Client: How does a binder cover a greasy patch edged with charged side chains? That is the problem posed by this site on the ribosomal silencing factor RsfS from Bacillota.

The target is: MKETIDAQVKGILETLYDKKALNILAIPVGDKTVLADWFIVCSGRATPQVKALCDELEDKAAGFGLTLRRREGYAEARWIVLDYGDILVHIFHPEERQYYNMEHLWDTDNGTIRYSEQRDAELR

My starting nanobody is: QVQLVESGGGLVQPGGRLRLSCAASGFTGGIAFAQWYRQSPGTERELVAAIIWSVGYSDYGDSVKGRFTISRDNAKTTVYLEMNSLKPEDTATYYCSAQRGGNTYWGRGTQVTVSS

This is the structural model for those sequences.
Amino acid sequence: MKETIDAQVKGILETLYDKKALNILAIPVGDKTVLADWFIVCSGRATPQVKALCDELEDKAAGFGLTLRRREGYAEARWIVLDYGDILVHIFHPEERQYYNMEHLWDTDNGTIRYSEQRDAELR
Amino acid sequence: QVQLVESGGGLVQPGGRLRLSCAASGFTGGIAFAQWYRQSPGTERELVAAIIWSVGYSDYGDSVKGRFTISRDNAKTTVYLEMNSLKPEDTATYYCSAQRGGNTYWGRGTQVTVSS
Repeated sequence: MKETIDAQVKGILETLYDKKALNILAIPVGDKTVLADWFIVCSGRATPQVKALCDELEDKAAGFGLTLRRREGYAEARWIVLDYGDILVHIFHPEERQYYNMEHLWDTDNGTIRYSEQRDAELR
Repeated sequence: QVQLVESGGGLVQPGGRLRLSCAASGFTGGIAFAQWYRQSPGTERELVAAIIWSVGYSDYGDSVKGRFTISRDNAKTTVYLEMNSLKPEDTATYYCSAQRGGNTYWGRGTQVTVSS
């Protein structure tokens, strides 16, 4: 049985949030690129946390019905890409995220989930 | 002063191969993504392949998957499209694009014609 994409995206977002990732976004990109249907973007505070976020997600992803196809950038931990098929997860060091400004290219106001803001507002 | 210039297009027989190049001049690093698009007269521009520059992660449109390979060379600041097993339906003008600093840049295109 295939999990819906929304449930898989939510599982990833919760995992990253619970592991203290910064500035978590989910961006629907399927109409803009061949790379994926969703980009999930977050930051770690430093390279050890970038790796830890990646490790935690790899540990939890099977529970969402996701299989890792490819992983790039892990050793440098400046920009890690995790390929879960229709979902591409981007885990940045904060300097790399600011430098590339990638979400500006993909983030339209239609359908982007600003998860850190959403969850932080729920806890107030 | 930022320019993308495609080359390597031409006339080729079905089943043939071509390698397109896209030279990026005036860039001083910081390319986040690069892509190849194609367009035939009377159609909308089709995204063919994309690459995440820093890590080399790439993927393809269904119509070319398994036949085309996108790559890049950091030292030359150049994007490539290796096209194998070419078909008449691959006939198009091929454009490269790249994103840097939140901006999108386009090349002028190179013609690929697949015909016997």

Consultant: Structures and binding effects here both come from computed models of the complex, not from measurement. Numbering is sequential along each chain, with no antibody scheme, and each variant builds on the running best.

Client: Binder T104 in CDR3 grazes target L105. Does T104S strengthen or weaken the complex?

Consultant: Neither, by prediction, so the starting design stays. Serine makes no lasting contact, suggesting threonine's methyl contributes little.

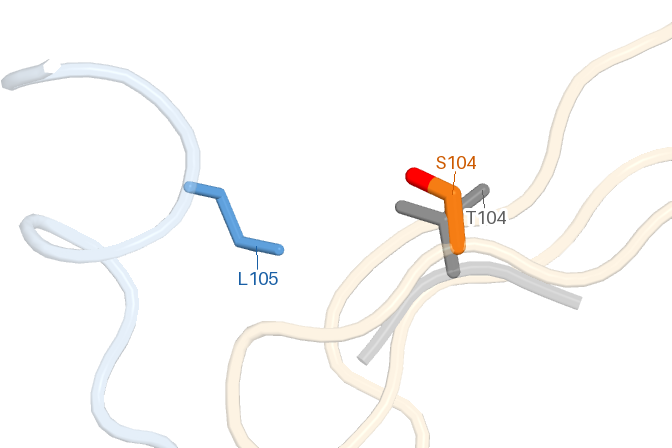
T104S beside target L105, with the old side chain gray, the new one orange and target residues blue. Dashes in these pictures mark polar contacts in a single prediction; the text counts only contacts that most of the models share.

Client: Binder V55 in CDR2 rests against target E72. Would V55G be an upgrade?

Consultant: No, a large predicted downgrade, with no reliable docking. Glycine may both remove packing and loosen the loop.

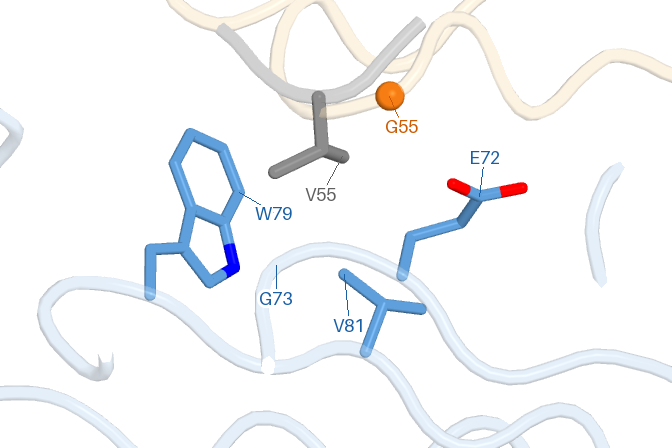
V55G with target E72, G73, W79 and V81.

Client: Binder A32 meets target Y100, and binder F33, also in CDR1, sits among target L35, F39, W79, M102, L105 and W106. Binder Y57 in CDR2 hydrogen-bonds to target D83, while binder G102 skims the region around target N101. True or false: A32F, F33S, Y57R and G102P together weaken binding.

Consultant: True, predicted binding is far weaker, and the placement is uncertain. Losing both aromatic contacts is a plausible cause, but no replacement is isolated.

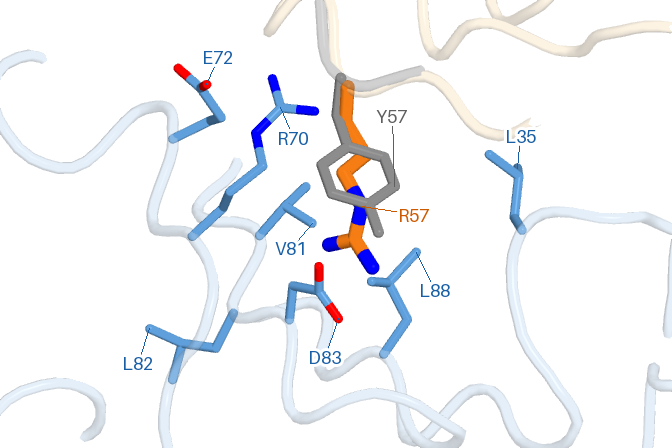
Y57R, overlaid on the earlier pose, with target R70, E72, V81 and D83.

Client: Binder I31 in CDR1 only brushes target Y100. How does I31Y change affinity?

Consultant: It is predicted to lower it. Tyrosine touches that residue just as lightly, so the contacts don't explain the loss.

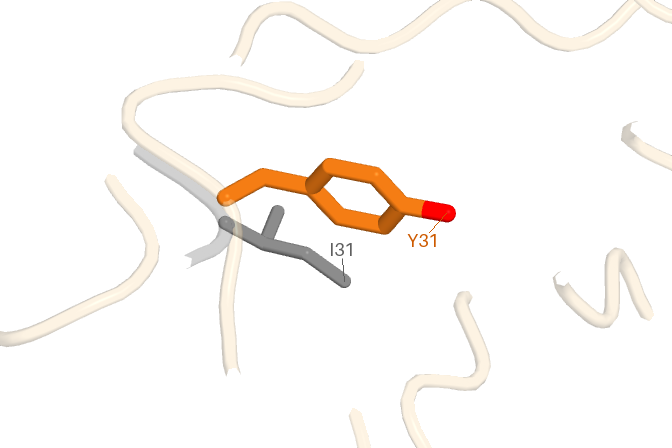
I31Y, with no target residue close enough to draw.

Client: In CDR2, binder A50 touches target L35, and the backbone of binder S58 hydrogen-bonds to target R70. Do A50L and S58R, with I31T and F33M, gain affinity?

Consultant: No, modelled affinity falls. Methionine keeps only target M102 and W106 from the hydrophobic patch. Leucine still meets target L35, and arginine keeps the backbone bond but puts positive charge near target R70. Thinner packing and repulsion may both contribute.

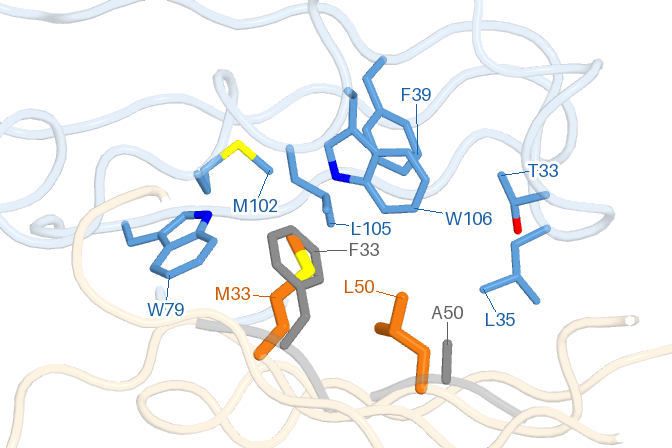
F33M and A50L with target L35, F39, M102 and W106.

Client: Binder S54 in CDR2 skims target W79 and Y100, and binder Q99 in CDR3 leans on target L105. Can you explain how S54K and Q99L, with A32V and S58T, affect recognition?

Consultant: Predicted recognition suffers. Yet valine adds target W79 and L105, lysine forms a salt bridge with target E96, leucine adds target W106, and threonine keeps the backbone bond. These richer contacts leave the decline unexplained.

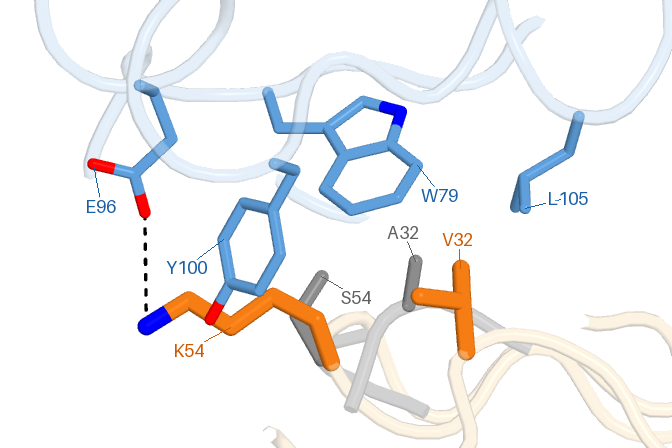
A32V and S54K with target W79, E96, Y100 and L105.

Client: Binder D59 in CDR2 lies against target V34 and L35. Does D59L strengthen or weaken the complex?

Consultant: It greatly weakens the modelled complex, leaving no dependable pose. Despite its greasy neighbours, this position may need aspartate's charge or shape.

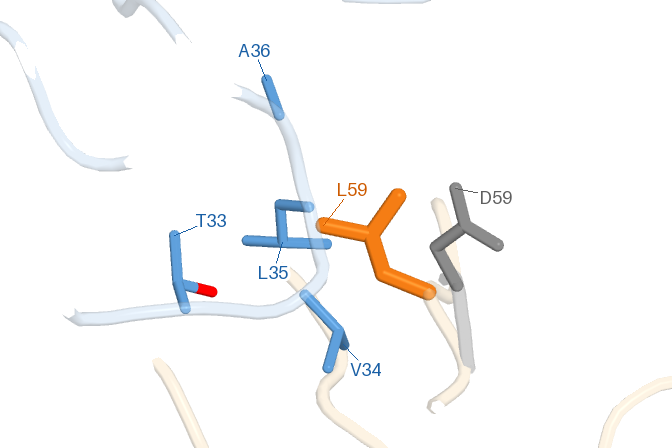
D59L, overlaid on the earlier pose, with target T33, V34, L35 and A36.

Client: Binder G29 in CDR1 grazes target Y99. Suppose G29S comes with F33P, S54P and D59N. Is that an upgrade?

Consultant: No, a steep computed downgrade. Binder S29 still grazes its neighbour and P54 presses on target W79 and Y100, but binder P33 has no stable contact and N59 only faint ones. Vacating the hydrophobic patch probably contributes.

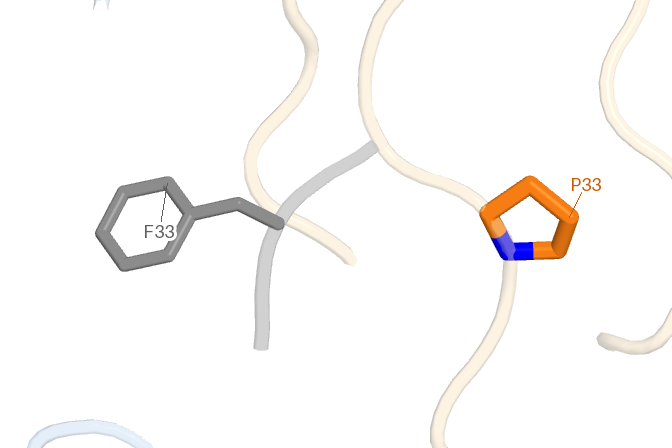
F33P, with the old binder overlaid on the new pose and no target residue close enough to draw.

Client: Binder Y57 covers target L35, R70, E72, V81, D83 and L88, hydrogen-bonding to that aspartate. True or false: Y57M weakens binding.

Consultant: False, predicted binding is far stronger, and this becomes the running best. Methionine keeps target R70, E72, V81 and D83 without the hydrogen bond, and binder D59 gains a salt bridge to target R69. A slimmer, flexible side chain may let CDR2 settle better against the target's strands.

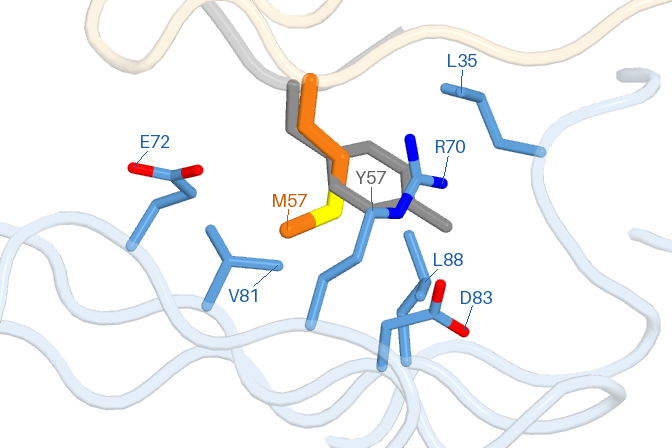
Y57M with target R70, E72, V81 and D83.

Client: Binder G101 in CDR3 lightly touches target Y100 and N101. How does G101R change affinity?

Consultant: Expected affinity hardly moves, so the running best stays. Arginine reaches target Y99, apparently with little net benefit.

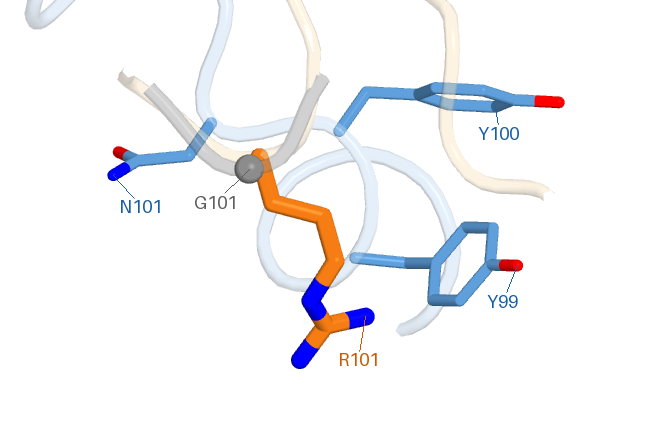
G101R with target Y99, Y100 and N101.

Client: Binder I31 still just brushes target Y100. Is I31M a gain-of-affinity replacement?

Consultant: No, it reduces predicted affinity. The contact stays marginal, although binder M57 picks up target L88. Isoleucine might help shape CDR1, but the contacts don't establish that.

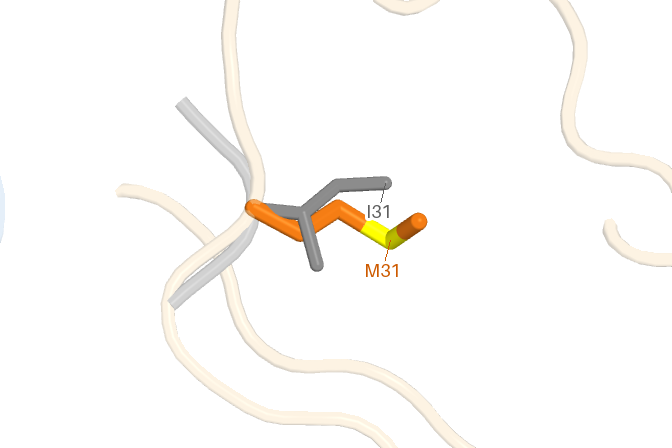
I31M, with no target residue near enough to show.

Client: Binder D59 now pairs with target R69 besides touching target V34 and L35. What does D59P do to recognition?

Consultant: Modelled recognition suffers badly, with no trustworthy placement. Proline removes the carboxylate, as leucine does, and may also distort the backbone.

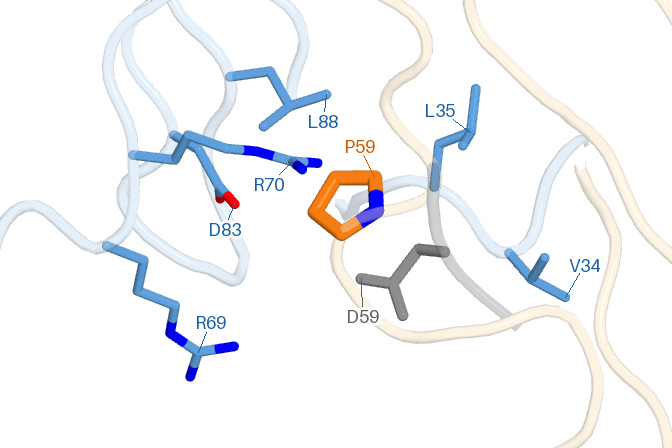
D59P with target V34, L35, R69 and R70.

Client: Binder T28 in CDR1 skims target Y99, and binder F33 still fills the hydrophobic patch. Do T28V, A32V, F33S and S58G strengthen or weaken the complex?

Consultant: They weaken it sharply in the prediction. Binder V32 reaches target Y100, M102 and L105, and binder G58 keeps its backbone bond. However, binder V28 makes no stable contact and S33 merely grazes target W106. Small, polar serine probably cannot cover that patch, though its effect isn't isolated.

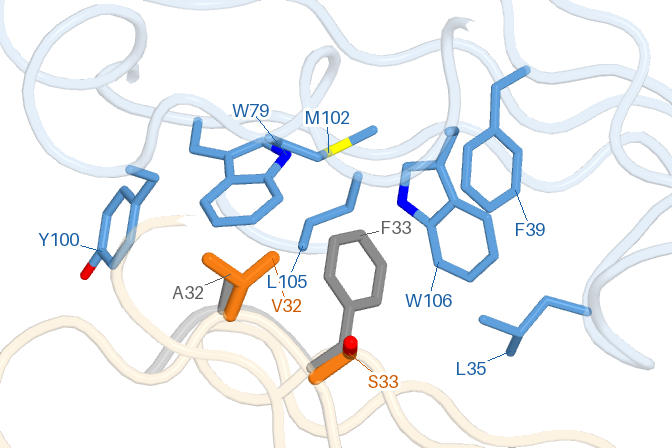
F33S and A32V with target L35, F39, Y100, M102 and W106.

Client: Binder S54 now rests on target W79, and binder Q99 on target L105. Suppose we swap in F33I, S54L, Q99N and G101R. Is that an upgrade?

Consultant: Yes, a predicted upgrade, and all four enter the running best. Isoleucine holds target L35, F39, M102 and W106, leucine meets target W79, and asparagine keeps target L105. Arginine lies against target Y99, with a backbone-to-backbone hydrogen bond to target Y100. Binder A32 adds target M102, and binder Q35 gains hydrogen bonds to target T33 and the target K32 backbone. Compact isoleucine may allow closer seating, but the credit belongs to the group.

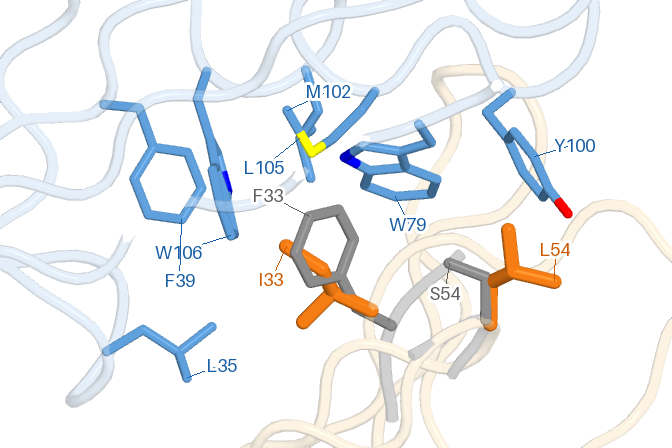
F33I and S54L with target L35, F39, W79, M102 and W106.

Client: Binder A32 now nestles against target W79, Y100 and M102. True or false: A32Y weakens binding.

Consultant: True, by prediction. Tyrosine reaches target F39, H90 and L105, hydrogen-bonding to the histidine. But binder I33 loses target M102, binder I52 loses target V81, and binder R101 trades its backbone bond to target Y100 for one to target N101. The ring seems to displace its neighbours.

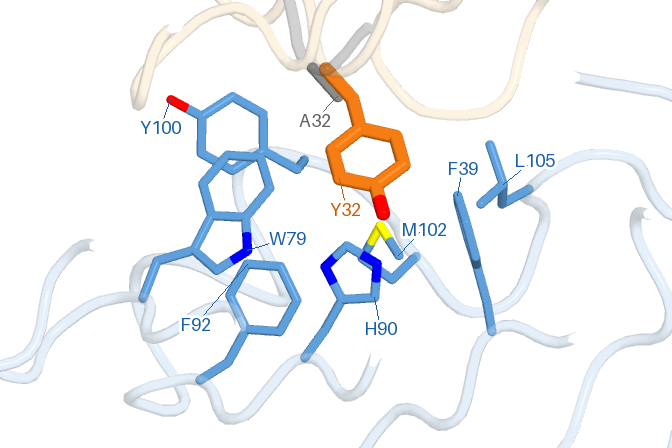
A32Y with target F39, W79, H90, M102 and L105.

Client: Binder T104 now sits against target L105. How does T104E change affinity?

Consultant: It raises predicted affinity and joins the running best. Glutamate keeps that contact, binder Q35 meets target W106, and hydrogen bonds link binder N99 to the target M102 backbone and the binder R101 backbone to target N101. A salt bridge from binder D59 to target R70 is lost. The benefit may be indirect, through better seating of CDR3.

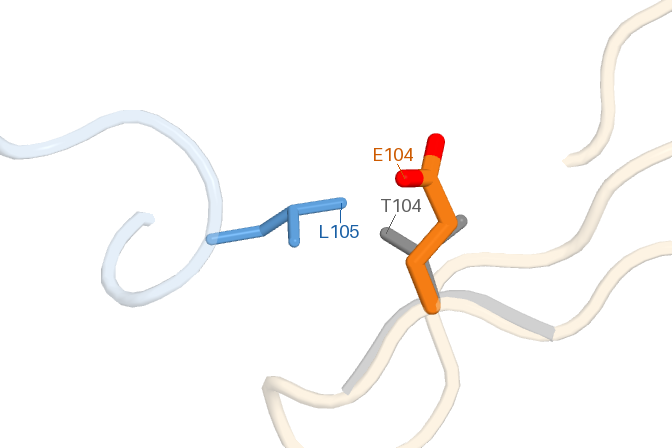
T104E beside target L105.

Client: The backbone of binder G30 in CDR1 hydrogen-bonds to target Y99. Does G30L gain affinity?

Consultant: No, computed affinity is about level, so glycine stays. Leucine replaces the bond with packing on target Y99, which binder R101 stops touching, and binder D59 regains target R70. These exchanges may cancel.

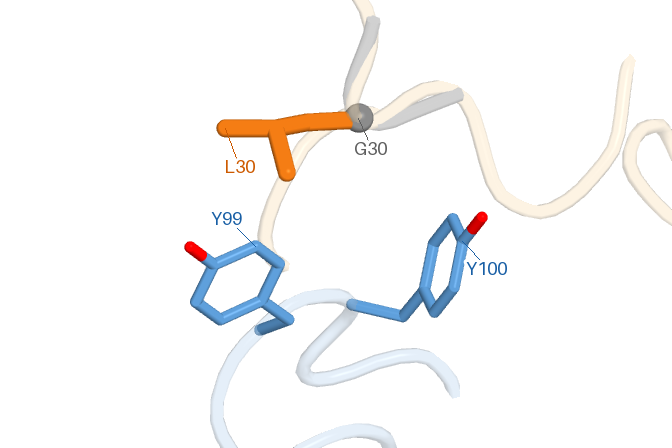
G30L with target Y99 and Y100.

Client: Binder A32 and A50 face the hydrophobic patch, while binder M57 and S58 both meet target R70. How do A32Y, A50L, M57R and S58Y affect recognition?

Consultant: Predicted recognition suffers greatly, and no convincing complex emerges. Added bulk and positive charge near target R70 are possible causes that this variant cannot separate.

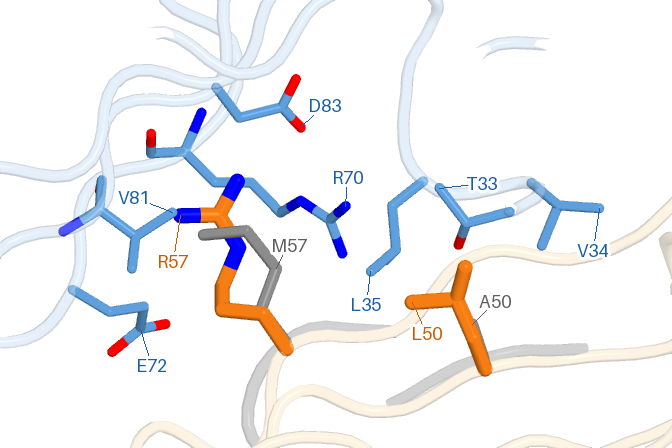
M57R and A50L, overlaid on the earlier pose, with target L35, R70, E72 and D83.

Client: Which design comes out best overall?

Consultant: The one carrying F33I, S54L, Y57M, Q99N, G101R and T104E. It has a confidently modelled interface and is predicted to bind far better than the start.

Its sequence is: QVQLVESGGGLVQPGGRLRLSCAASGFTGGIAIAQWYRQSPGTERELVAAIIWLVGMSDYGDSVKGRFTISRDNAKTTVYLEMNSLKPEDTATYYCSANRRGNEYWGRGTQVTVSS

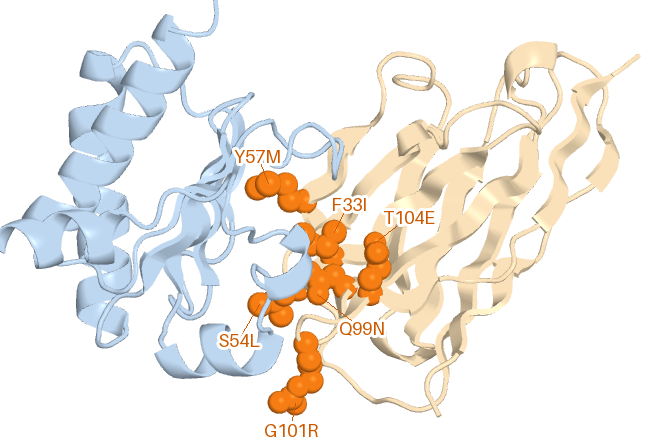
The final complex, with the target pale blue, the binder pale orange and side chains that differ from the start as orange spheres.

Client: So what does this target want from a binder?

Consultant: The predictions favor a closely fitted hydrophobic centre. Binder I33 covers target L35, F39, M102 and W106, supported by a small A32 and by binder A50, I52 and L54. Along the target's strands, they favor flexible methionine at binder position 57, the clearest single gain, with binder V55 against target E72 and binder D59 paired with target R69. Around that centre, they favor glutamate at binder position 104 and hydrogen bonds from binder Q35, N99 and the backbones of S58 and R101, although the replacements at 33, 54, 99 and 101 show a benefit only as a set.

In the binder, they disfavor replacing I31 or D59, glycine at 55 and bulk at 32. On evidence from combined replacements only, they also disfavor serine or proline at 33 and arginine at 57 or 58. Above all, they favor side chains that fit without disturbing their neighbours, since extra contacts alone do not ensure a better design.